# Reading an antibody interface with holo-[acyl-carrier-protein] synthase

The starting design was an antibody Fv modelled against holo-[acyl-carrier-protein] synthase from Planctomycetota. Every structure and binding effect described here is a computational prediction, not a measurement.

Target sequence: MSEIIGVGAEITECLRVARMIDRYGEQFVDRVFTKEEVRFCRDRKFPSRHFAAHWAAKQAVLRALGLSWGRGINWRDMEIRSNGSGGWTVALRGAVRDHVEQIGATRILVAMAHCRTYATGYATALGARSNDD

Starting design: VH: EVQLQESGPSLVKPSQTLSLTCSVTGDSGAILEVSWIRKFPGNKLEYMGYIDILEDAKYHPSLKSRISITRDTSKNQHYLQLSSVTTEDTATYYCANDSHDYWGEGTLVTVSA VL: DIVLTQSPATLSVTPGDSVSLSCRASQSVSKFLHWYQQKSHESPRLLIKYMKRSVSGIPSRFSGSGSGTDFTLSINSVETEDFGMYFCQQLYSKPGTFGGGTKLEIK

Backbone model:
């Protein structure tokens, strides 16, 4: 049984993300999201809701990893990906990946959802099996 | 390739509000997240807070009741307000980007009657 | 708050010497420890990020090492332009904090 290292959750108003996209366009989008994430979100009926969900998921990942301050993290070093089964995973690079390796996290579970008004993200960081049998 | 510059008054009276502006110029990768740091006499540095890309501000707990960090990205400007200042707020104030590889030149603010 | 303790407070050396500056954290900061140089009348200059990662434009004589709570900035063969203040910073835990600094001065 995997050990839970941390859990994180985030809620974000979709309208806040929509306003950033409307006001700043690619300047905002390319700073936060990978090209694959952008392609996925723009392919949806309501792109800004999906962008908000991806943002919330990235925040939740940071909280699960104990990085609640979040300063100096490159948002594109976390890429939220479909796992082909209706779920989500995250690919990590850079300092976030180094941190994950140091704390012994071997798997990060990601979930996200949205409605018209809000988007949520959840993450669970799992490590090696507990020794308490 | 990115430049930050602090501006504002160099002298502020006790009990007033200190207001500073950080102007960002340079490449189109404009800084959307700016941190405020101050250096006290005696070379002590304090991380005051920052504003994230969605305009949520995060503050040092000791300053939370007195500080406001905001921005106006149409002007490429970020703002620091620190209310109810005392002589202990005398410091050089800096703005810096999220990775802290670009800093402004700093502005000395003296709080004195 | 995570306290960063830098030692020594002052280090007097001759150009050409190799030196090490210490930063100790009151609790683990993982690898989220950064090093800055600040010369008189200048703003801080990032030297090393994430404990040991290089920064573009910084001479290779600067290097970082350490783990969790104990961190070292090394300067191989100090040059005259290296004299000044050196600060460590953690951005792992809220609030981000700085060490008290080490002054590197000519002997």
């Amino acid at each position: 049984m995997s050990e839970i290292i941390g859990v994180g959750a985030e809620i974000t108003e979709c309208l806040r993300v929509a306003r950033m996209i409307d006001r700043y366009g690619e300047q905002f989008v390319d700073r936060v999201f990978t090209k694959e994430e952008v392609r996925f979100c723009r392919d949806r009926k309501f792109p800004s809701r999906h962008f908000a969900a991806h943002w919330a998921a990235k925040q939740a990942v940071l909280r699960a990893l104990g990085l609640s301050w979040g300063r100096g993290i490159n948002w594109r070093d976390m890429e939220i990906r479909s796992n082909g089964s209706g779920g989500w995973t995250v690919a990590l690079r850079g300092a976030v990946r180094d941190h994950v390796e140091q704390i012994g996290a071997t798997r990060i579970l990601v979930a996200m959802a949205h409605c018209r008004t809000y988007a949520t993200g959840y993450a669970t960081a799992l490590g090696a099996r507990s020794n308490d049998d | 390739e990115v430049q930050l510059q602090e501006s504002g008054p160099s002298l502020v009276k006790p009990s007033q509000t200190l207001s500073l502006t950080c102007s960002v110029t340079g490449d189109s990768g404009a800084i959307l997240e700016v941190s405020w740091i101050r250096k006290f006499p005696g070379n002590k540095l304090e991380y005051m807070g920052y504003i994230d890309i969605l305009e949520d501000a995060k503050y040092h707990p000791s300053l939370k009741s007195r500080i406001s960090i905001t921005r106006d990205t149409s002007k490429n400007q970020h703002y620091l307000q620190l209310s109810s200042v005392t002589t202990e707020d005398t410091a050089t104030y800096y703005c810096a980007n999220d990775s802290h590889d670009y800093w402004g030149e700093g502005t000395l603010v003296t709080v004195s009657a | 708050d995570i306290v960063l303790t830098q030692s020594p407070a002052t280090l007097s050396v001759t150009p050409g010497d190799s030196v090490s500056l210490s930063c100790r954290a009151s609790q683990s900061v993982s690898k989220f420890l950064h090093w800055y140089q600040q010369k008189s009348h200048e703003s801080p200059r990032l030297l090393i990020k994430y404990m040991k990662r290089s920064v573009s434009g910084i001479p290779s004589r600067f290097s970082g090492s350490g783990s969790g709570t104990d961190f070292t900035l090394s300067i191989n063969s100090v040059e005259t332009e290296d004299f000044g203040m050196y600060f460590c910073q953690q951005l792992y835990s809220k609030p981000g904090t700085f060490g008290g600094g080490t002054k590197l001065e000519i002997k």

HC and LC mark the binder's heavy and light chains, and unprefixed residues belong to the target. Numbering is sequential along each chain.

The Fv straddled the target loop containing W69 and R71. On one side, CDR-H2 rested against a helical patch around F28 and W55. On the other, the light chain met the helix bearing A95, D98 and H99. This design was the first running best.

## The R71 loop and its flanking helices

The first candidate carried HC E33R, replacing a glutamate that formed a salt bridge with R71. Introduced into the running best, it produced a large loss in predicted binding. The new arginine lay close to R71 and the binder shifted, probably because attraction had become repulsion.

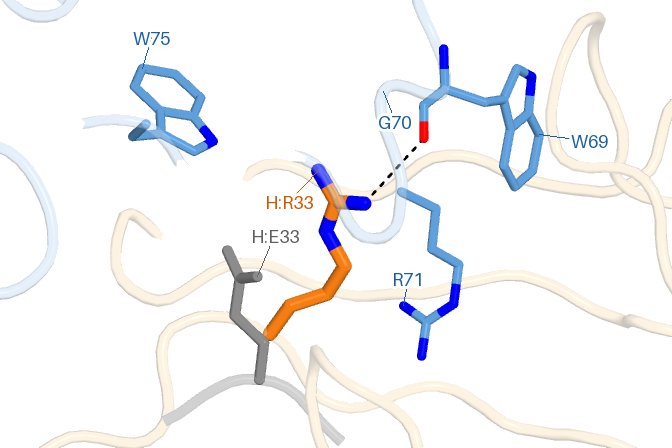
HC E33R beside W69, R71 and W75, with the old side chain gray, the new one orange and target residues blue. Throughout, dashed lines are the polar contacts of just the one model drawn; a bond that most other predictions lack is treated as absent in the text.

Next, HC I31D was paired with LC S30R. The isoleucine had only grazed R31, while the serine hydrogen-bonded to H99 and Q102. This binder was predicted to underperform the running best by a wide margin. It moved on the target, with LC R30 reaching the backbone of I4 and HC D31 finding no stable partner. The bridge from HC E33 to R71 also broke. Poor accommodation of the long arginine is plausible, but either mutation could have contributed.

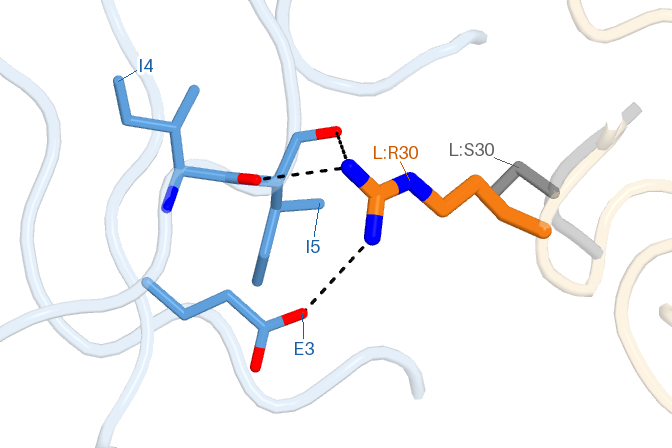
LC S30R near E3, I4 and I5, with the old binder laid onto the new pose.

HC S28T changed a residue without lasting contacts, and the accompanying LC R53M removed a salt bridge to D98. Compared with the running best, they produced roughly equivalent computed binding and were not kept. Neither new side chain engaged the target, suggesting that this bridge was dispensable.

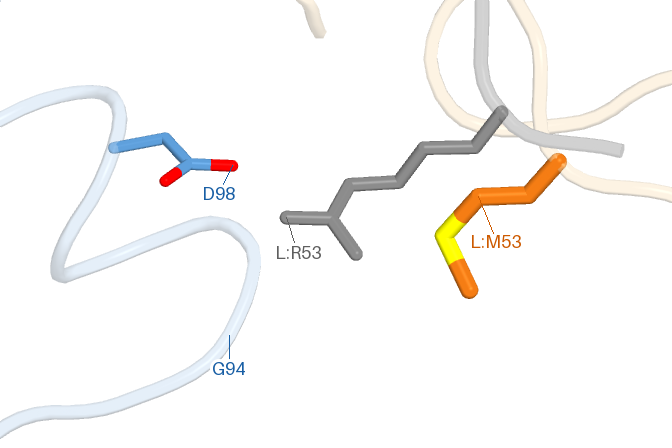
LC R53M with target G94 and D98.

Another candidate combined HC G29D, at a position with no regular partner, and HC I53V, where isoleucine touched F28, R31, V32 and W55. In the model it performed like the running best, which stayed in place. The aspartate formed a salt bridge with R31, while valine lost R31 but retained the hydrophobic neighbours. Gain and loss may have cancelled.

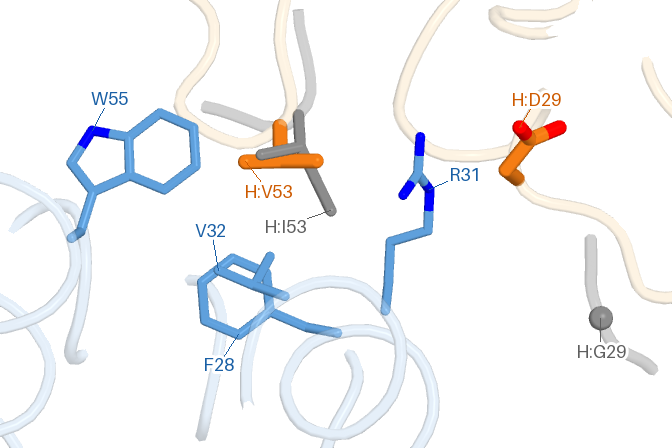
HC I53V and HC G29D among F28, R31, V32 and W55.

LC S30D alone replaced the serine bonded to H99 and Q102. With it, the binder was predicted to rank far below the running best. No reliable bound arrangement emerged, so contacts cannot explain the loss, although this site may prefer a small, neutral residue.

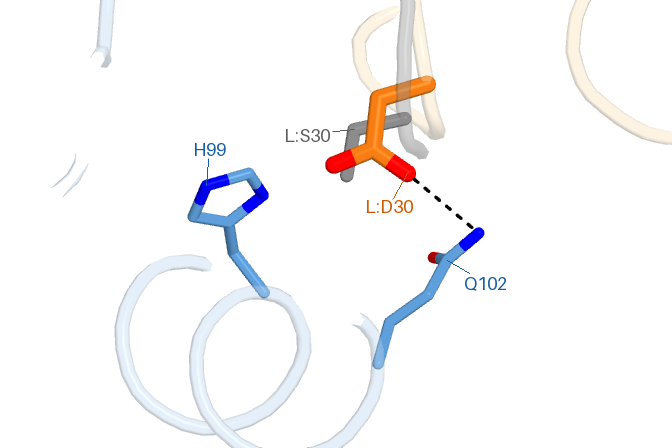
LC S30D with target H99 and Q102.

## The G72 stretch and the F28 patch

HC S99F altered a CDR-H3 serine that had no persistent contact. The mutation produced a gain in predicted binding and became part of the running best. The ring lay against I73 and N74, probably covering loop surface that serine was too short to reach.

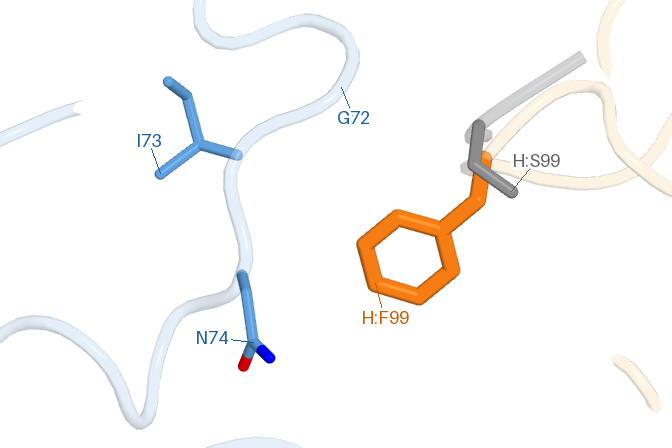
HC S99F beside G72, I73 and N74.

On that background came HC L54R with LC S30R. The leucine had nestled against M20, F28 and W55, its backbone bonded to R16, and the serine had bonded to H99. This binder was expected to underperform the running best severely. Its placement was too uncertain to read contacts. A positive charge on a hydrophobic patch beside R16 seems unfavorable, but LC S30R had also appeared in an earlier large loss.

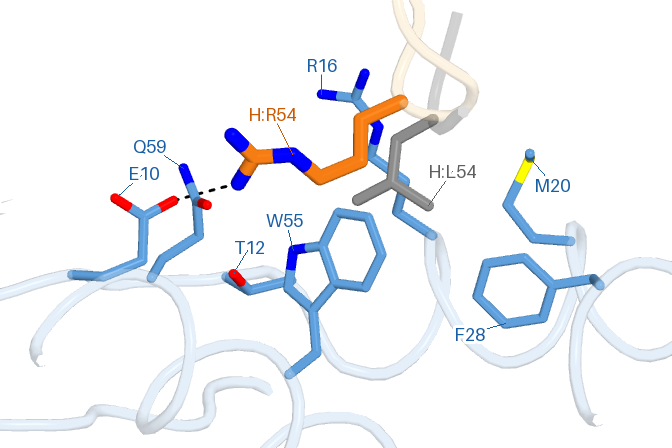
HC L54R with R16, M20, F28 and W55.

HC Y50E and LC Y50H replaced two tyrosines. The heavy-chain one touched W69 and R71 and bonded to the W69 backbone, while the light-chain one touched A95 and bonded to the G72 backbone. Together they produced looser predicted binding than the running best. Histidine preserved its predecessor's contacts. Glutamate gained a salt bridge to R71 but lost the backbone bond, and HC E55 lost its bridge to R23. The new charge pair apparently did not repay what was given up.

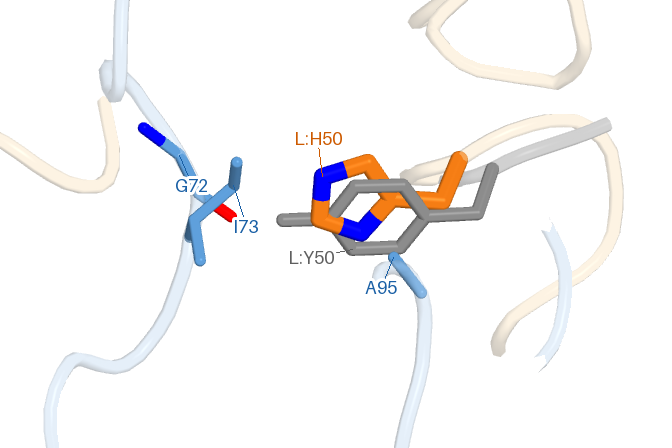
LC Y50H beside G72, I73 and A95.

HC I53V then returned alongside HC F99Q. Here the isoleucine contacted F28, R31 and W55, and the phenylalanine I73 and N74. The binder bearing both performed about like the running best in the prediction and was not adopted. Valine stayed on the hydrophobic patch, and glutamine hydrogen-bonded to the G72 backbone. Reaching the loop may therefore matter more than aromaticity at HC position 99.

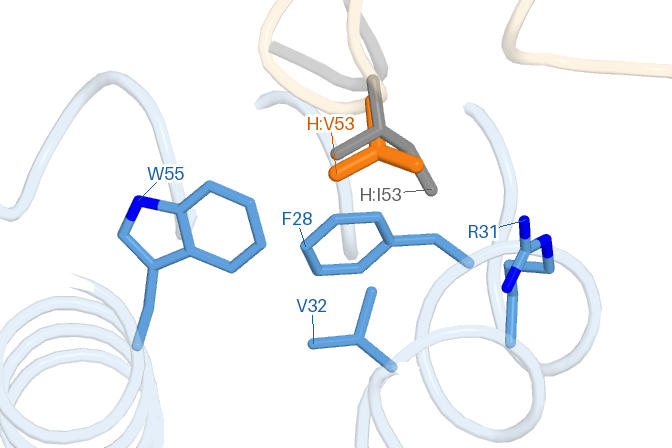
HC I53V among F28, R31, V32 and W55.

## The surfaces around W55 and L67

HC L54F enlarged the leucine lying on M20, F28 and W55, while LC F32Q replaced a ring touching L67, I73 and H99. With these mutations, the binder ranked far below the running best in predicted binding. HC F54 still reached the patch, but LC Q32 traded the ring's packing for a bond to the G66 backbone. The binder shifted, and HC E33, HC S35 and HC Y47 lost their polar links to R71. Added bulk, lost hydrophobic contact or both could have displaced it.

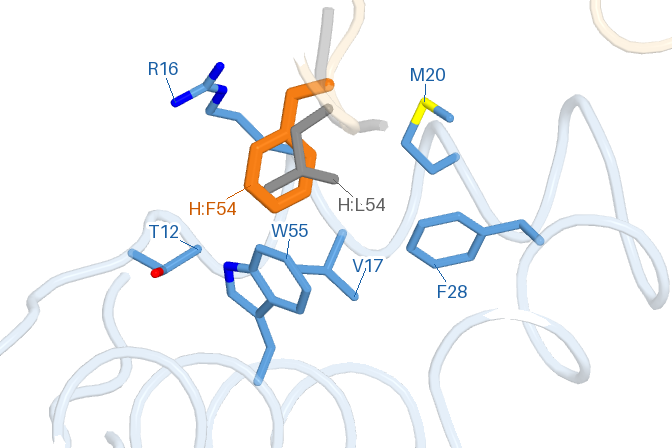
HC L54F with R16, V17, M20, F28 and W55.

HC S35G removed a hydroxyl bonded to R71, and LC Y92K replaced a tyrosine resting on L67 and H99. Introduced into the running best, the pair produced a loss in modelled binding. Glycine made no lasting contact, while lysine kept L67, lost H99 and formed a backbone bond with S68. The missing hydroxyl or the added charge beside L67 may have been responsible.

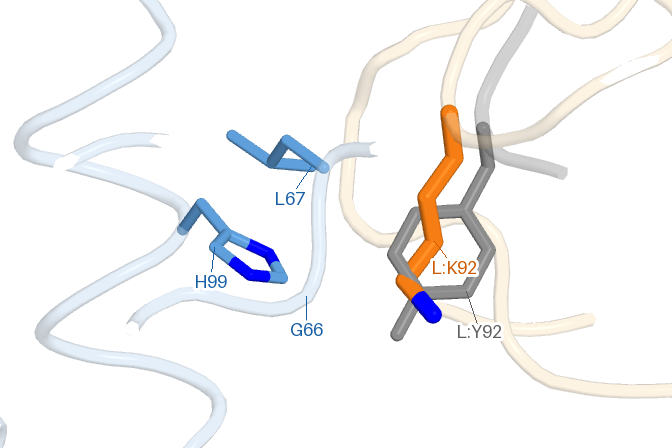
LC Y92K near G66, L67 and H99.

HC L54M again changed the leucine on M20, F28 and W55, this time with LC K31I, whose lysine leaned on D98. The binder was predicted to outbind the running best, and both mutations were carried forward. Methionine retained leucine's contacts and added packing against R16 and V17. Isoleucine spread across A95, D98, H99 and Q102. A flexible, uncharged chain may fit the patch better than arginine or a rigid ring, though every substitution there came with a light-chain mutation.

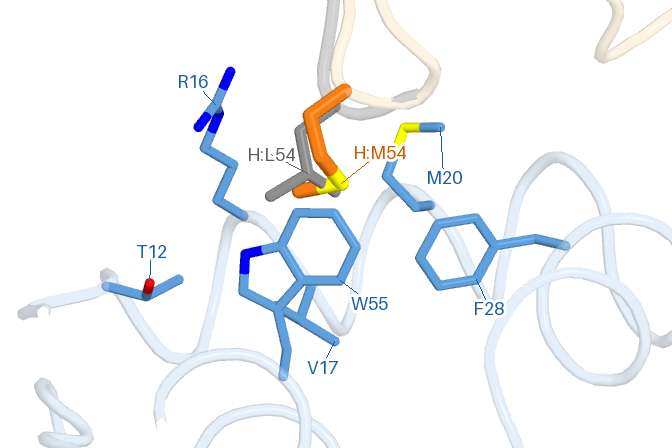
HC L54M among R16, V17, M20, F28 and W55.

## From the rim to the central loop

HC I31M replaced an isoleucine that now touched Y24 and Q27. Compared with the running best, it produced about equivalent predicted binding and was set aside. Methionine only brushed Q27, suggesting that packing here contributed little.

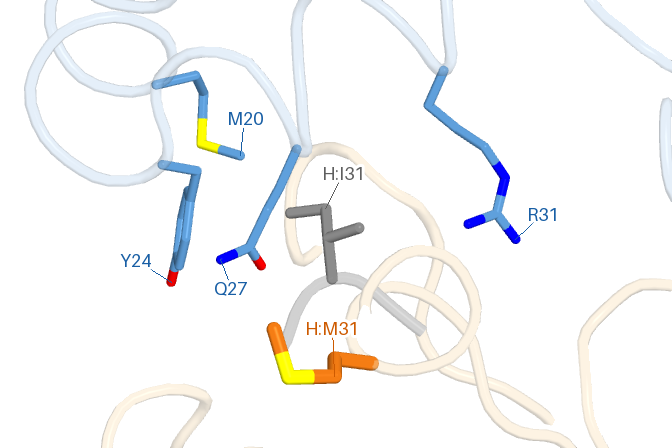
HC I31M near M20, Y24, Q27 and R31.

LC Y92M exchanged the tyrosine on L67 and H99. The binder bearing it was computed to perform like the running best, so tyrosine stayed. Methionine held only L67, which suggests that losing H99 contact did not by itself explain the earlier result with lysine.

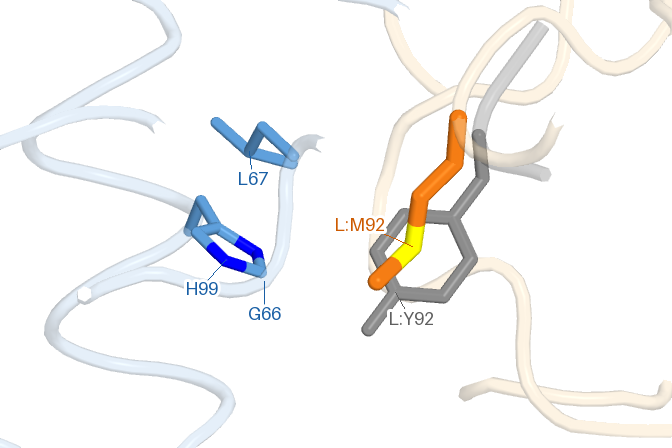
LC Y92M beside G66, L67 and H99.

HC D98V replaced an aspartate salt-bridged to R31, and LC L91V shortened a leucine lying against R71. With both, the binder ranked above the running best in predicted binding and succeeded it. HC V98 touched G72 and bonded through its backbone to R71, while LC V91 stayed against that arginine. R71 gained a hydrogen bond with HC H100 and lost its polar links to HC E33, HC S35 and HC Y47. Closer engagement by CDR-H3 may have outweighed those losses, though neither mutation was tested alone.

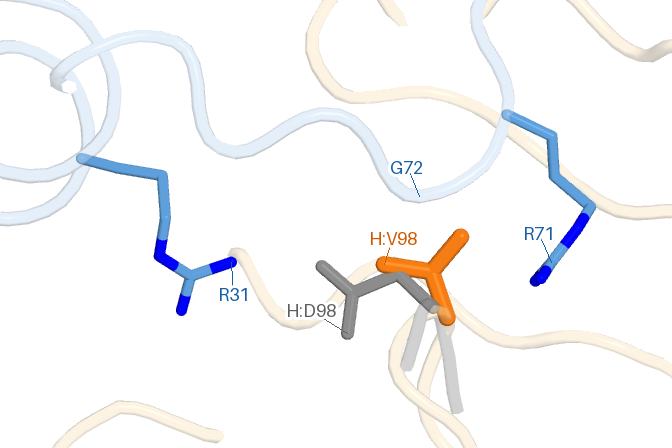
HC D98V with target R31, R71 and G72.

## The whole interface

The overall best design carried HC L54M, HC D98V, HC S99F, LC K31I and LC L91V, and was predicted to bind far better than the start.

Its sequence: VH: EVQLQESGPSLVKPSQTLSLTCSVTGDSGAILEVSWIRKFPGNKLEYMGYIDIMEDAKYHPSLKSRISITRDTSKNQHYLQLSSVTTEDTATYYCANVFHDYWGEGTLVTVSA VL: DIVLTQSPATLSVTPGDSVSLSCRASQSVSIFLHWYQQKSHESPRLLIKYMKRSVSGIPSRFSGSGSGTDFTLSINSVETEDFGMYFCQQVYSKPGTFGGGTKLEIK

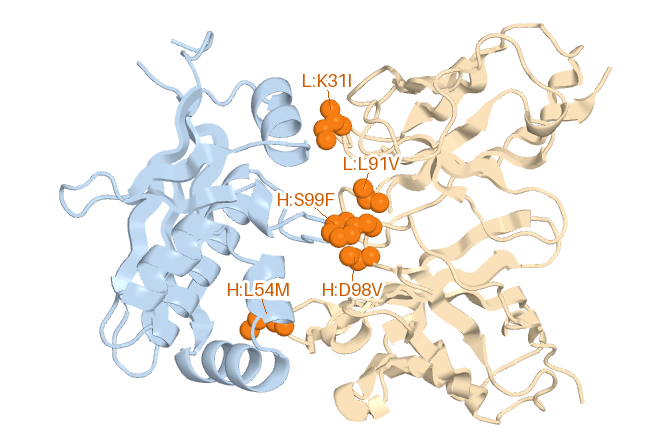
The whole final complex, with the target pale blue, the binder pale orange and side chains that differ from the start as orange spheres.

On the F28 and W55 patch, the predictions favored aliphatic side chains: isoleucine or valine at HC 53 and methionine at HC 54, bordered by HC E55 and HC D56 pairing with R23 and R16. Around L67 and H99, they favored a small, neutral LC S30, hydrophobic LC I31 and LC F32, and tyrosine or methionine at LC 92.

Along the central loop, the favored design kept the backbone hydrogen bonds made by HC Y50 and LC Y50, placed valines at HC 98 and LC 91, and had a side chain at HC 99 long enough to reach the target. Individual salt bridges often appeared expendable.

The clearest things to avoid were arginine at HC 33, facing R71, and aspartate at LC 30. Paired mutations also argued, less directly, against arginine at LC 30, arginine or phenylalanine at HC 54, and glutamine or lysine in place of the light-chain rings covering L67.